# Mutating a minibinder against a Mesorhizobium spike base protein

The target was a spike base protein of the RCAP_Rcc01079 family, from an unclassified Mesorhizobium.

Target sequence: MPERPVSTPPVLAGGPLSIADIAKSAGYSAPASSQKLVVPNDTADLPSGVCKALEVIAAGDISSIAENDTVAVNRSAVAAGTIIQVRIRRVNATGTTATVVALY

Starting binder sequence: SSSSKSYISYDELAKALVRAIQLAREEGMSKKIIESIPQIALQVLIKFSSKEEVSKKEIIRELEKAFEEAGLKEDGEEFLELFEELLND

Predicted starting complex, target first:
């Protein structure tokens, strides 16, 4: 039998990955299991919570606030069929003329 | 300006539905309807997604059918009246 000393496993720079880090990454990359029409709203976040992505089903502008942001990002003339693969917390009524579906 | 055209584009349909839902919330339609309308609207939008233009008459028929299938035929009448005004305005 080979004789190798048992050594301490190497530790990744910055420490070990947490279970929460792994679960978040896996959840973000999983296929969406539901789709909900977005009704843009300047004062309320998406009623079903932070989505995985937005799908554009009628072209136009989009003003949205991502999960970890406080300031909207505005996109102009987004074509139907576009997937915005960003976790979105809110889609503003002001600045949104596209029709979008939130994917969960 | 006012329009009595019998057809609208898919994009006009999508905008009108979202606008009607926003107005329904602002007018304080029942919580039961407000919570159901977005999925019903999406169901209808998917049915017409391959068409560039859609008959207003067919749109209303499909919305009525979708409300009836959801058990909301009577509850949906107020929303349909609002939506028809938007289509013809």

All structures and outcomes were computed, and none was measured by experiment.

## Trial 1: glutamine in place of Ala14

Taken alone, glutamine at binder position 14 was predicted to bind far less tightly than the parent sequence, and was dropped. Ala14, in helix 1, had rested against the target's Thr99. The variant could not be placed confidently on the target, perhaps because this spot had little room for a longer side chain.

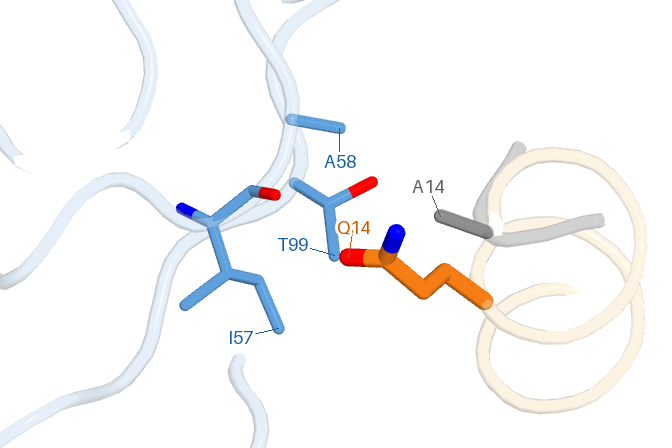
Glutamine (orange) in place of Ala14 (gray), with target residues Ile57, Ala58 and Thr99 (blue). In every panel, a dashed line is a polar contact in that particular model; the text counts only contacts that most of the models share.

## Trial 2: serine in place of Ala14, tryptophan in place of Leu45 and Ile46

With these mutations, the binder's modelled grip was much worse, and the parent sequence stayed. Besides Ala14 meeting target Thr99, Leu45 in helix 2 had grazed target Leu37, Ile57 and Thr99, and Ile46 had grazed target Gln35. No reliable complex emerged. Two tryptophans may have crowded the interface, but no mutation could be blamed individually.

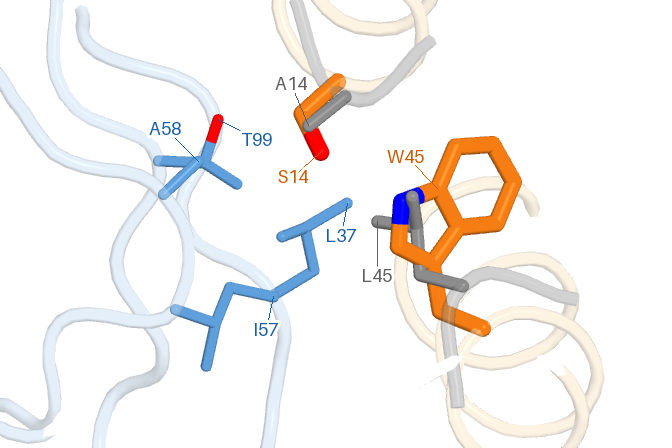
Serine and tryptophan in place of Ala14 and Leu45, with target Leu37, Ile57, Ala58 and Thr99.

## Trial 3: phenylalanine in place of Leu42

With phenylalanine in place, predicted binding was about the same, so leucine stayed. Leu42, in helix 2, had packed against target Gln35, Lys36 and Val101; the ring exchanged Lys36 for Leu37. Binder Pro38 and Leu45 gained packing against target Val39 and Leu37 respectively, while binder Gln22 lost its packing against Val39. The changes apparently balanced out.

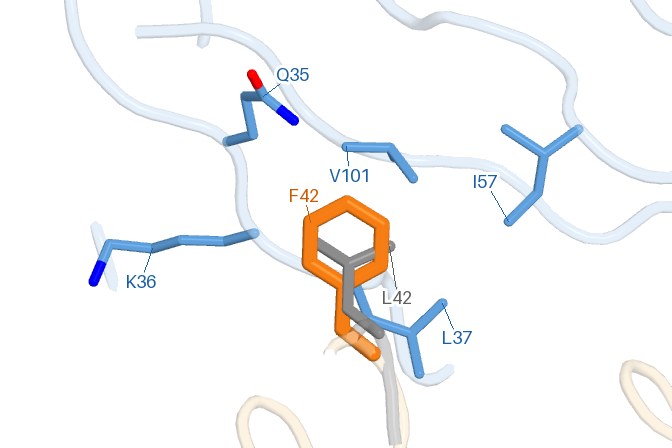
Phenylalanine in place of Leu42, with target Gln35, Lys36, Leu37 and Val101.

## Trial 4: leucine in place of Ala14, glycine in place of Arg25, tryptophan in place of Leu42

This combination ranked far below the parent sequence as a predicted binder and was discarded. The original residues had met target Thr99, Val39 and the patch around Val101, respectively; their replacements could not be located reliably. Added bulk or glycine's tendency to loosen helices could have contributed.

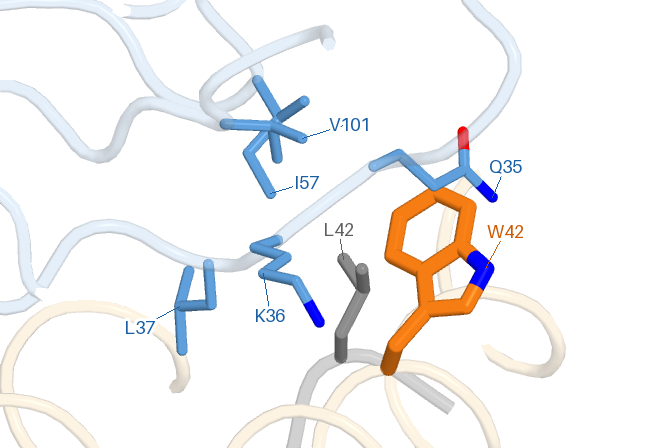
Tryptophan in place of Leu42, overlaid on the parent pose, with target Gln35, Lys36, Leu37 and Val101.

## Trial 5: isoleucine in place of Leu42

The computed interface with isoleucine was worse than that of the parent sequence, which was retained. Isoleucine kept leucine's partners and added target Leu37. Binder Val18 gained packing against target Val39, while target Leu37 gained packing from Leu45 and a backbone hydrogen bond with Pro38. These gains did not explain the decline, though isoleucine's branching near the backbone may have suited the helix less well.

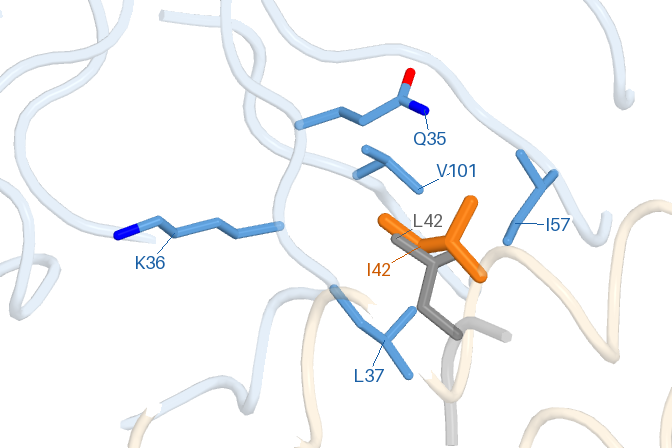
Isoleucine in place of Leu42, with target Gln35, Lys36, Leu37 and Val101.

## Trial 6: tyrosine in place of Pro38

On its own, tyrosine was expected to weaken binding greatly, and was not kept. Pro38, in helix 2, had only brushed target Leu37 and Val39. The variant had no dependable placement, suggesting that light contact did not mean space for an aromatic ring.

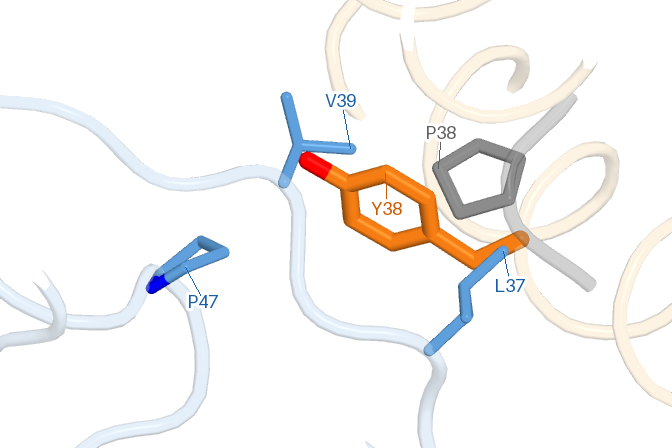
Tyrosine in place of Pro38, with target Leu37, Val39 and Pro47.

## Trial 7: tyrosine in place of Val18

With tyrosine here, the binder gripped far worse in the prediction, so valine stayed. Val18, in helix 1, had lightly touched target Leu37, Val38, Val39, Pro40 and Thr99. The new contacts were uncertain, but so surrounded a position probably needed a compact side chain.

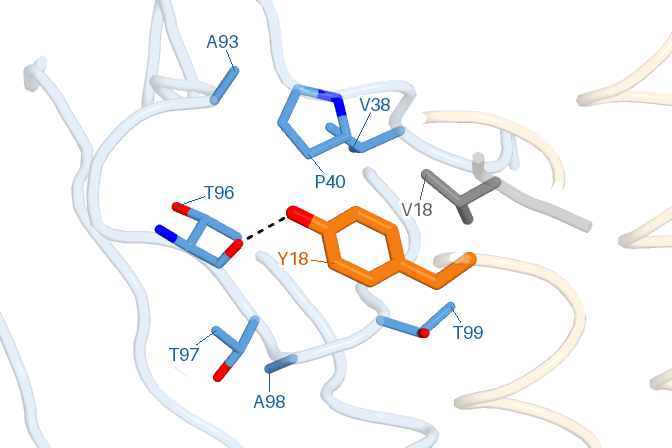
Tyrosine in place of Val18, with target Val38, Pro40, Ala93 and Thr96 through Thr99.

## Trial 8: valine in place of Gln22, tryptophan in place of Ala41, methionine in place of Leu45

With these in place, predicted binding was much poorer, and all were dropped. Gln22, in helix 1, had packed against target Val39 and hydrogen-bonded to the backbone of target Pro40. Binder Ala41 and Leu45 had both grazed target Leu37. Valine's side chain cannot make that hydrogen bond, but without a trustworthy complex or separate variants, the cause remained open.

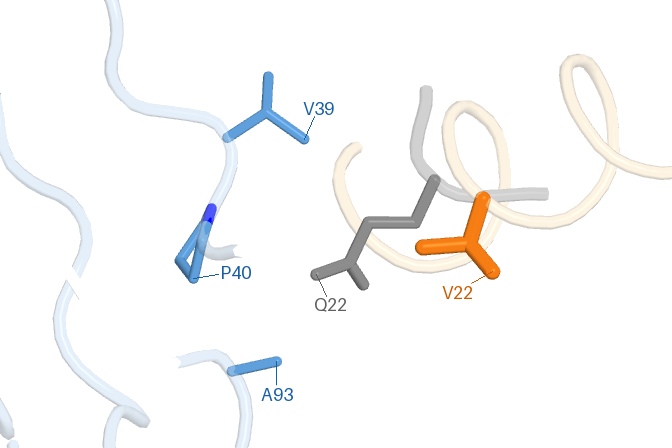
Valine in place of Gln22, overlaid on the parent pose, with target Val39, Pro40 and Ala93.

## Trial 9: tryptophan in place of Val18

With tryptophan, the binder ranked far below the parent sequence in predicted binding and was set aside. Valine's light contacts around target Leu37 to Pro40 gave way to no clear arrangement. As with tyrosine, excess bulk was a reasonable explanation.

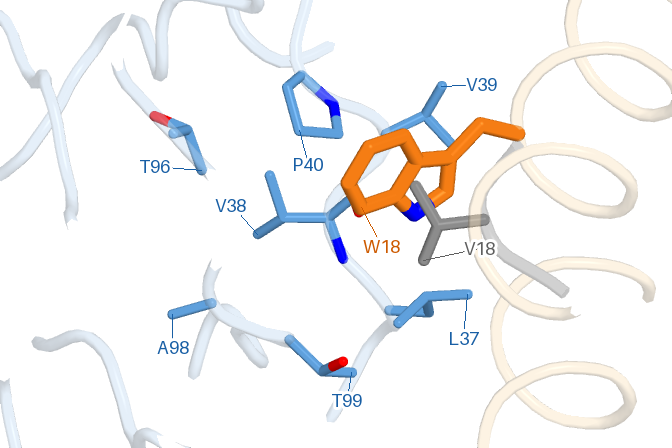
Tryptophan in place of Val18, with target Leu37 through Pro40, Thr96, Ala98 and Thr99.

## Trial 10: tryptophan in place of Ala14, isoleucine in place of Gln22, valine in place of Leu42

The computed interface was far worse, leaving the parent sequence unchanged. The mutations altered the residues facing target Thr99, Pro40 and Val101 at once, and no convincing complex resulted. Crowding at binder position 14, a lost hydrogen bond at 22 and branching at 42 were all possible causes.

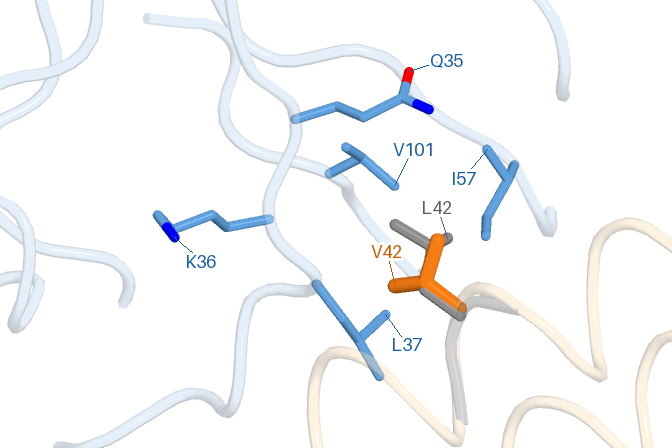
Valine in place of Leu42, overlaid on the parent pose, with target Gln35, Lys36, Leu37 and Val101.

## Trial 11: alanine in place of Lys15

Taken alone, the alanine variant was predicted to bind much less tightly, so lysine stayed. Lys15, in helix 1, had only skimmed target Thr97 and Thr99. Such slight contacts explained neither the large loss nor the variant's uncertain placement.

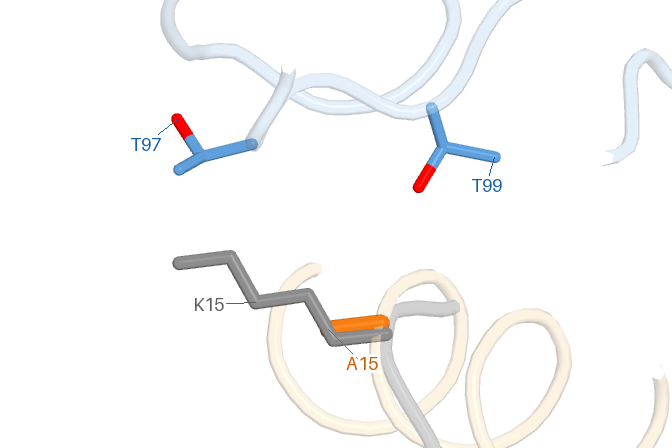
Alanine in place of Lys15, overlaid on the parent pose, with target Thr97 and Thr99.

## Trial 12: aspartate in place of Gln39

With aspartate, the modelled grip was far better, and this variant became the parent sequence. Gln39, in helix 2, had scarcely reached target Gln35, whereas the negatively charged Asp39 formed a salt bridge with target Lys36. Binder Pro38 and Leu45 gained packing and Gln22 lost some, just as in trial 3. Those shifts had brought no net benefit there, so the salt bridge was the likelier cause.

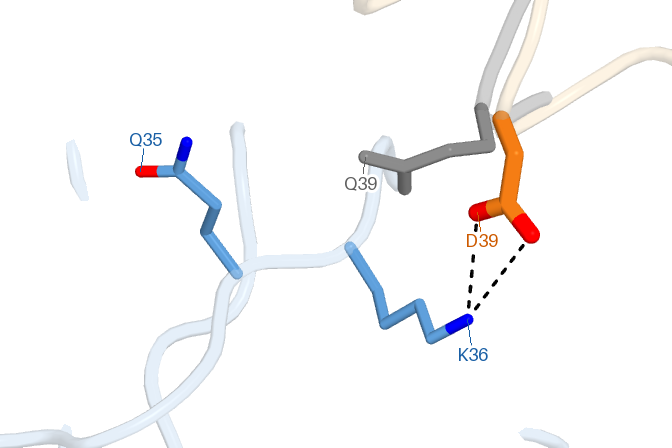
Aspartate in place of Gln39, with target Gln35 and Lys36.

## Trial 13: methionine in place of Leu42

With methionine in place, the binder was expected to bind about as well as the new parent sequence, and leucine stayed. Like phenylalanine, flexible methionine packed against target Gln35, Leu37 and Val101 while giving up Lys36. Binder Lys15 gained packing against target Ala58 and a hydrogen bond to the Ala59 backbone, but binder Arg25 lost its packing against target Val39.

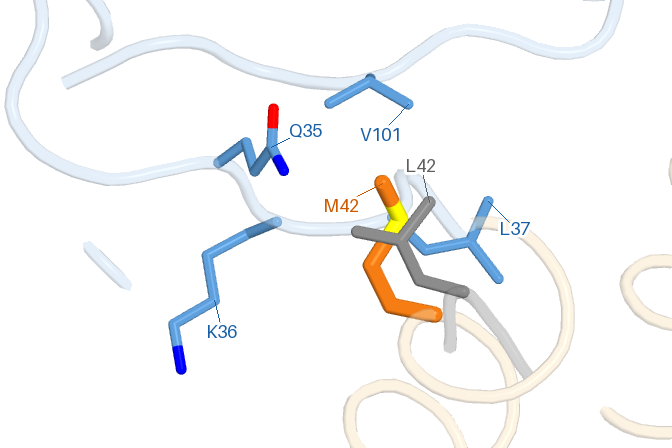
Methionine in place of Leu42, with target Gln35, Lys36, Leu37 and Val101.

## Trial 14: arginine in place of Ile46

With arginine, the binder ranked above the parent sequence in predicted binding, and Arg46 was carried forward with Asp39. Isoleucine had hardly touched target Gln35. Arginine hydrogen-bonded to it and formed a salt bridge with target Glu55, suggesting that a long, positive side chain suited this polar patch. Binder Gln22 also regained packing against target Val39, and Leu45 settled against target Ile57.

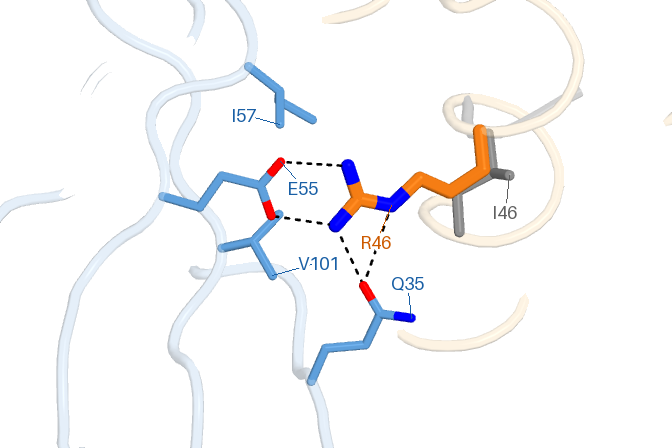
Arginine in place of Ile46, with target Gln35, Glu55, Ile57 and Val101.

## Trial 15: leucine in place of Ile37, alanine in place of Pro38, methionine in place of Leu87

The computed interface was better, and all three mutations entered the parent sequence. Binder positions 37 (helix 2) and 87 (helix 4) made no consistent target contact before or after, and Ala38 brushed target Leu37 and Val39 as proline had. Binder Gln22 and Arg25 stopped packing against Val39, while Arg25 gained a hydrogen bond to the target's Pro40 backbone and packing against Asn41. The helices may have shifted subtly, but no single mutation could be credited.

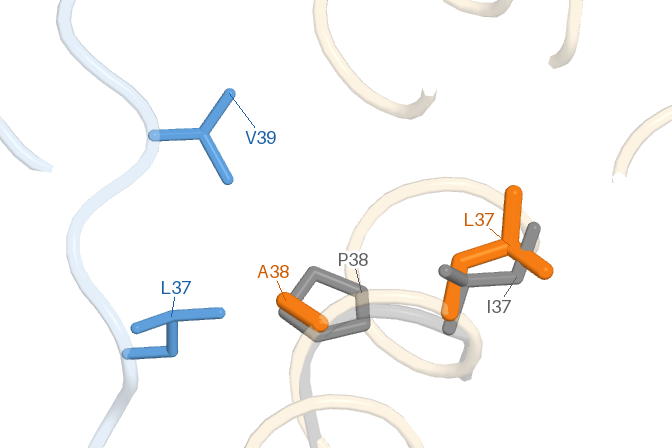
Alanine and leucine in place of Pro38 and Ile37, with target Leu37 and Val39.

## Trial 16: tryptophan in place of Val18, asparagine in place of Asp39, alanine in place of Arg46

Taken together, these mutations were predicted to weaken binding greatly, and none was kept. Val18 had by then packed against target Leu37, while Asp39 and Arg46 had paired with target Lys36 and Glu55. The variant, which could not be positioned reliably, lacked both charges and carried a tryptophan already unfavorable alone in trial 9.

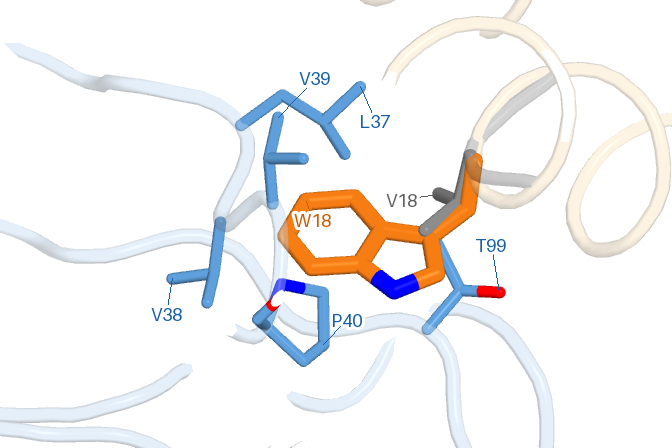
Tryptophan in place of Val18, overlaid on the parent pose, with target Leu37 through Pro40 and Thr99.

## The final design and the target's preferences

The best design came from trial 15 and carried Leu37, Ala38, Asp39, Arg46 and Met87. Its predicted binding was far better than the starting design's, with a confidently modelled interface.

Final binder sequence: SSSSKSYISYDELAKALVRAIQLAREEGMSKKIIESLADIALQVLRKFSSKEEVSKKEIIRELEKAFEEAGLKEDGEEFLELFEELMND

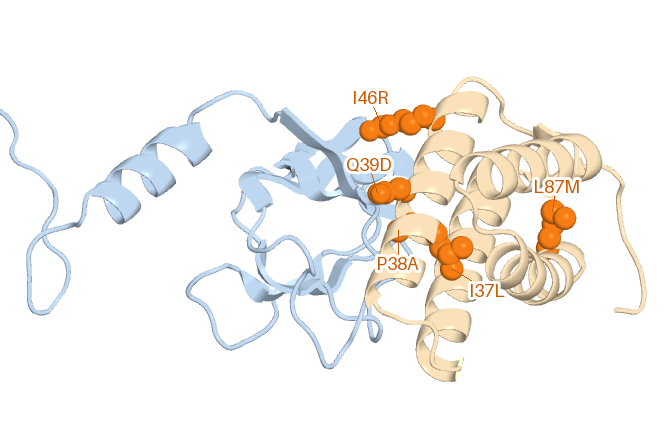
The final complex, with the target pale blue, the binder pale orange and the mutated side chains as orange spheres.

On binder helix 2, the predictions favored complementary charges around a hydrophobic center: aspartate at 39 for target Lys36, and arginine at 46 for target Glu55 and Gln35. Between them, Leu42 covered target Gln35 to Leu37 and Val101, and Leu45 met target Ile57. Phenylalanine or methionine served about equally at 42, whereas isoleucine fared worse.

On helix 1, they favored compact Ala14 and Val18 against target Thr99 and Leu37. Polar Gln22 and Arg25 supplied hydrogen bonds to the target's Pro40 backbone, and Asp11 rested against target Ala58. The predictions argued against trimming binder Lys15 to alanine, lengthening Ala14 to glutamine, or placing large aromatic rings at binder positions 18 and 38.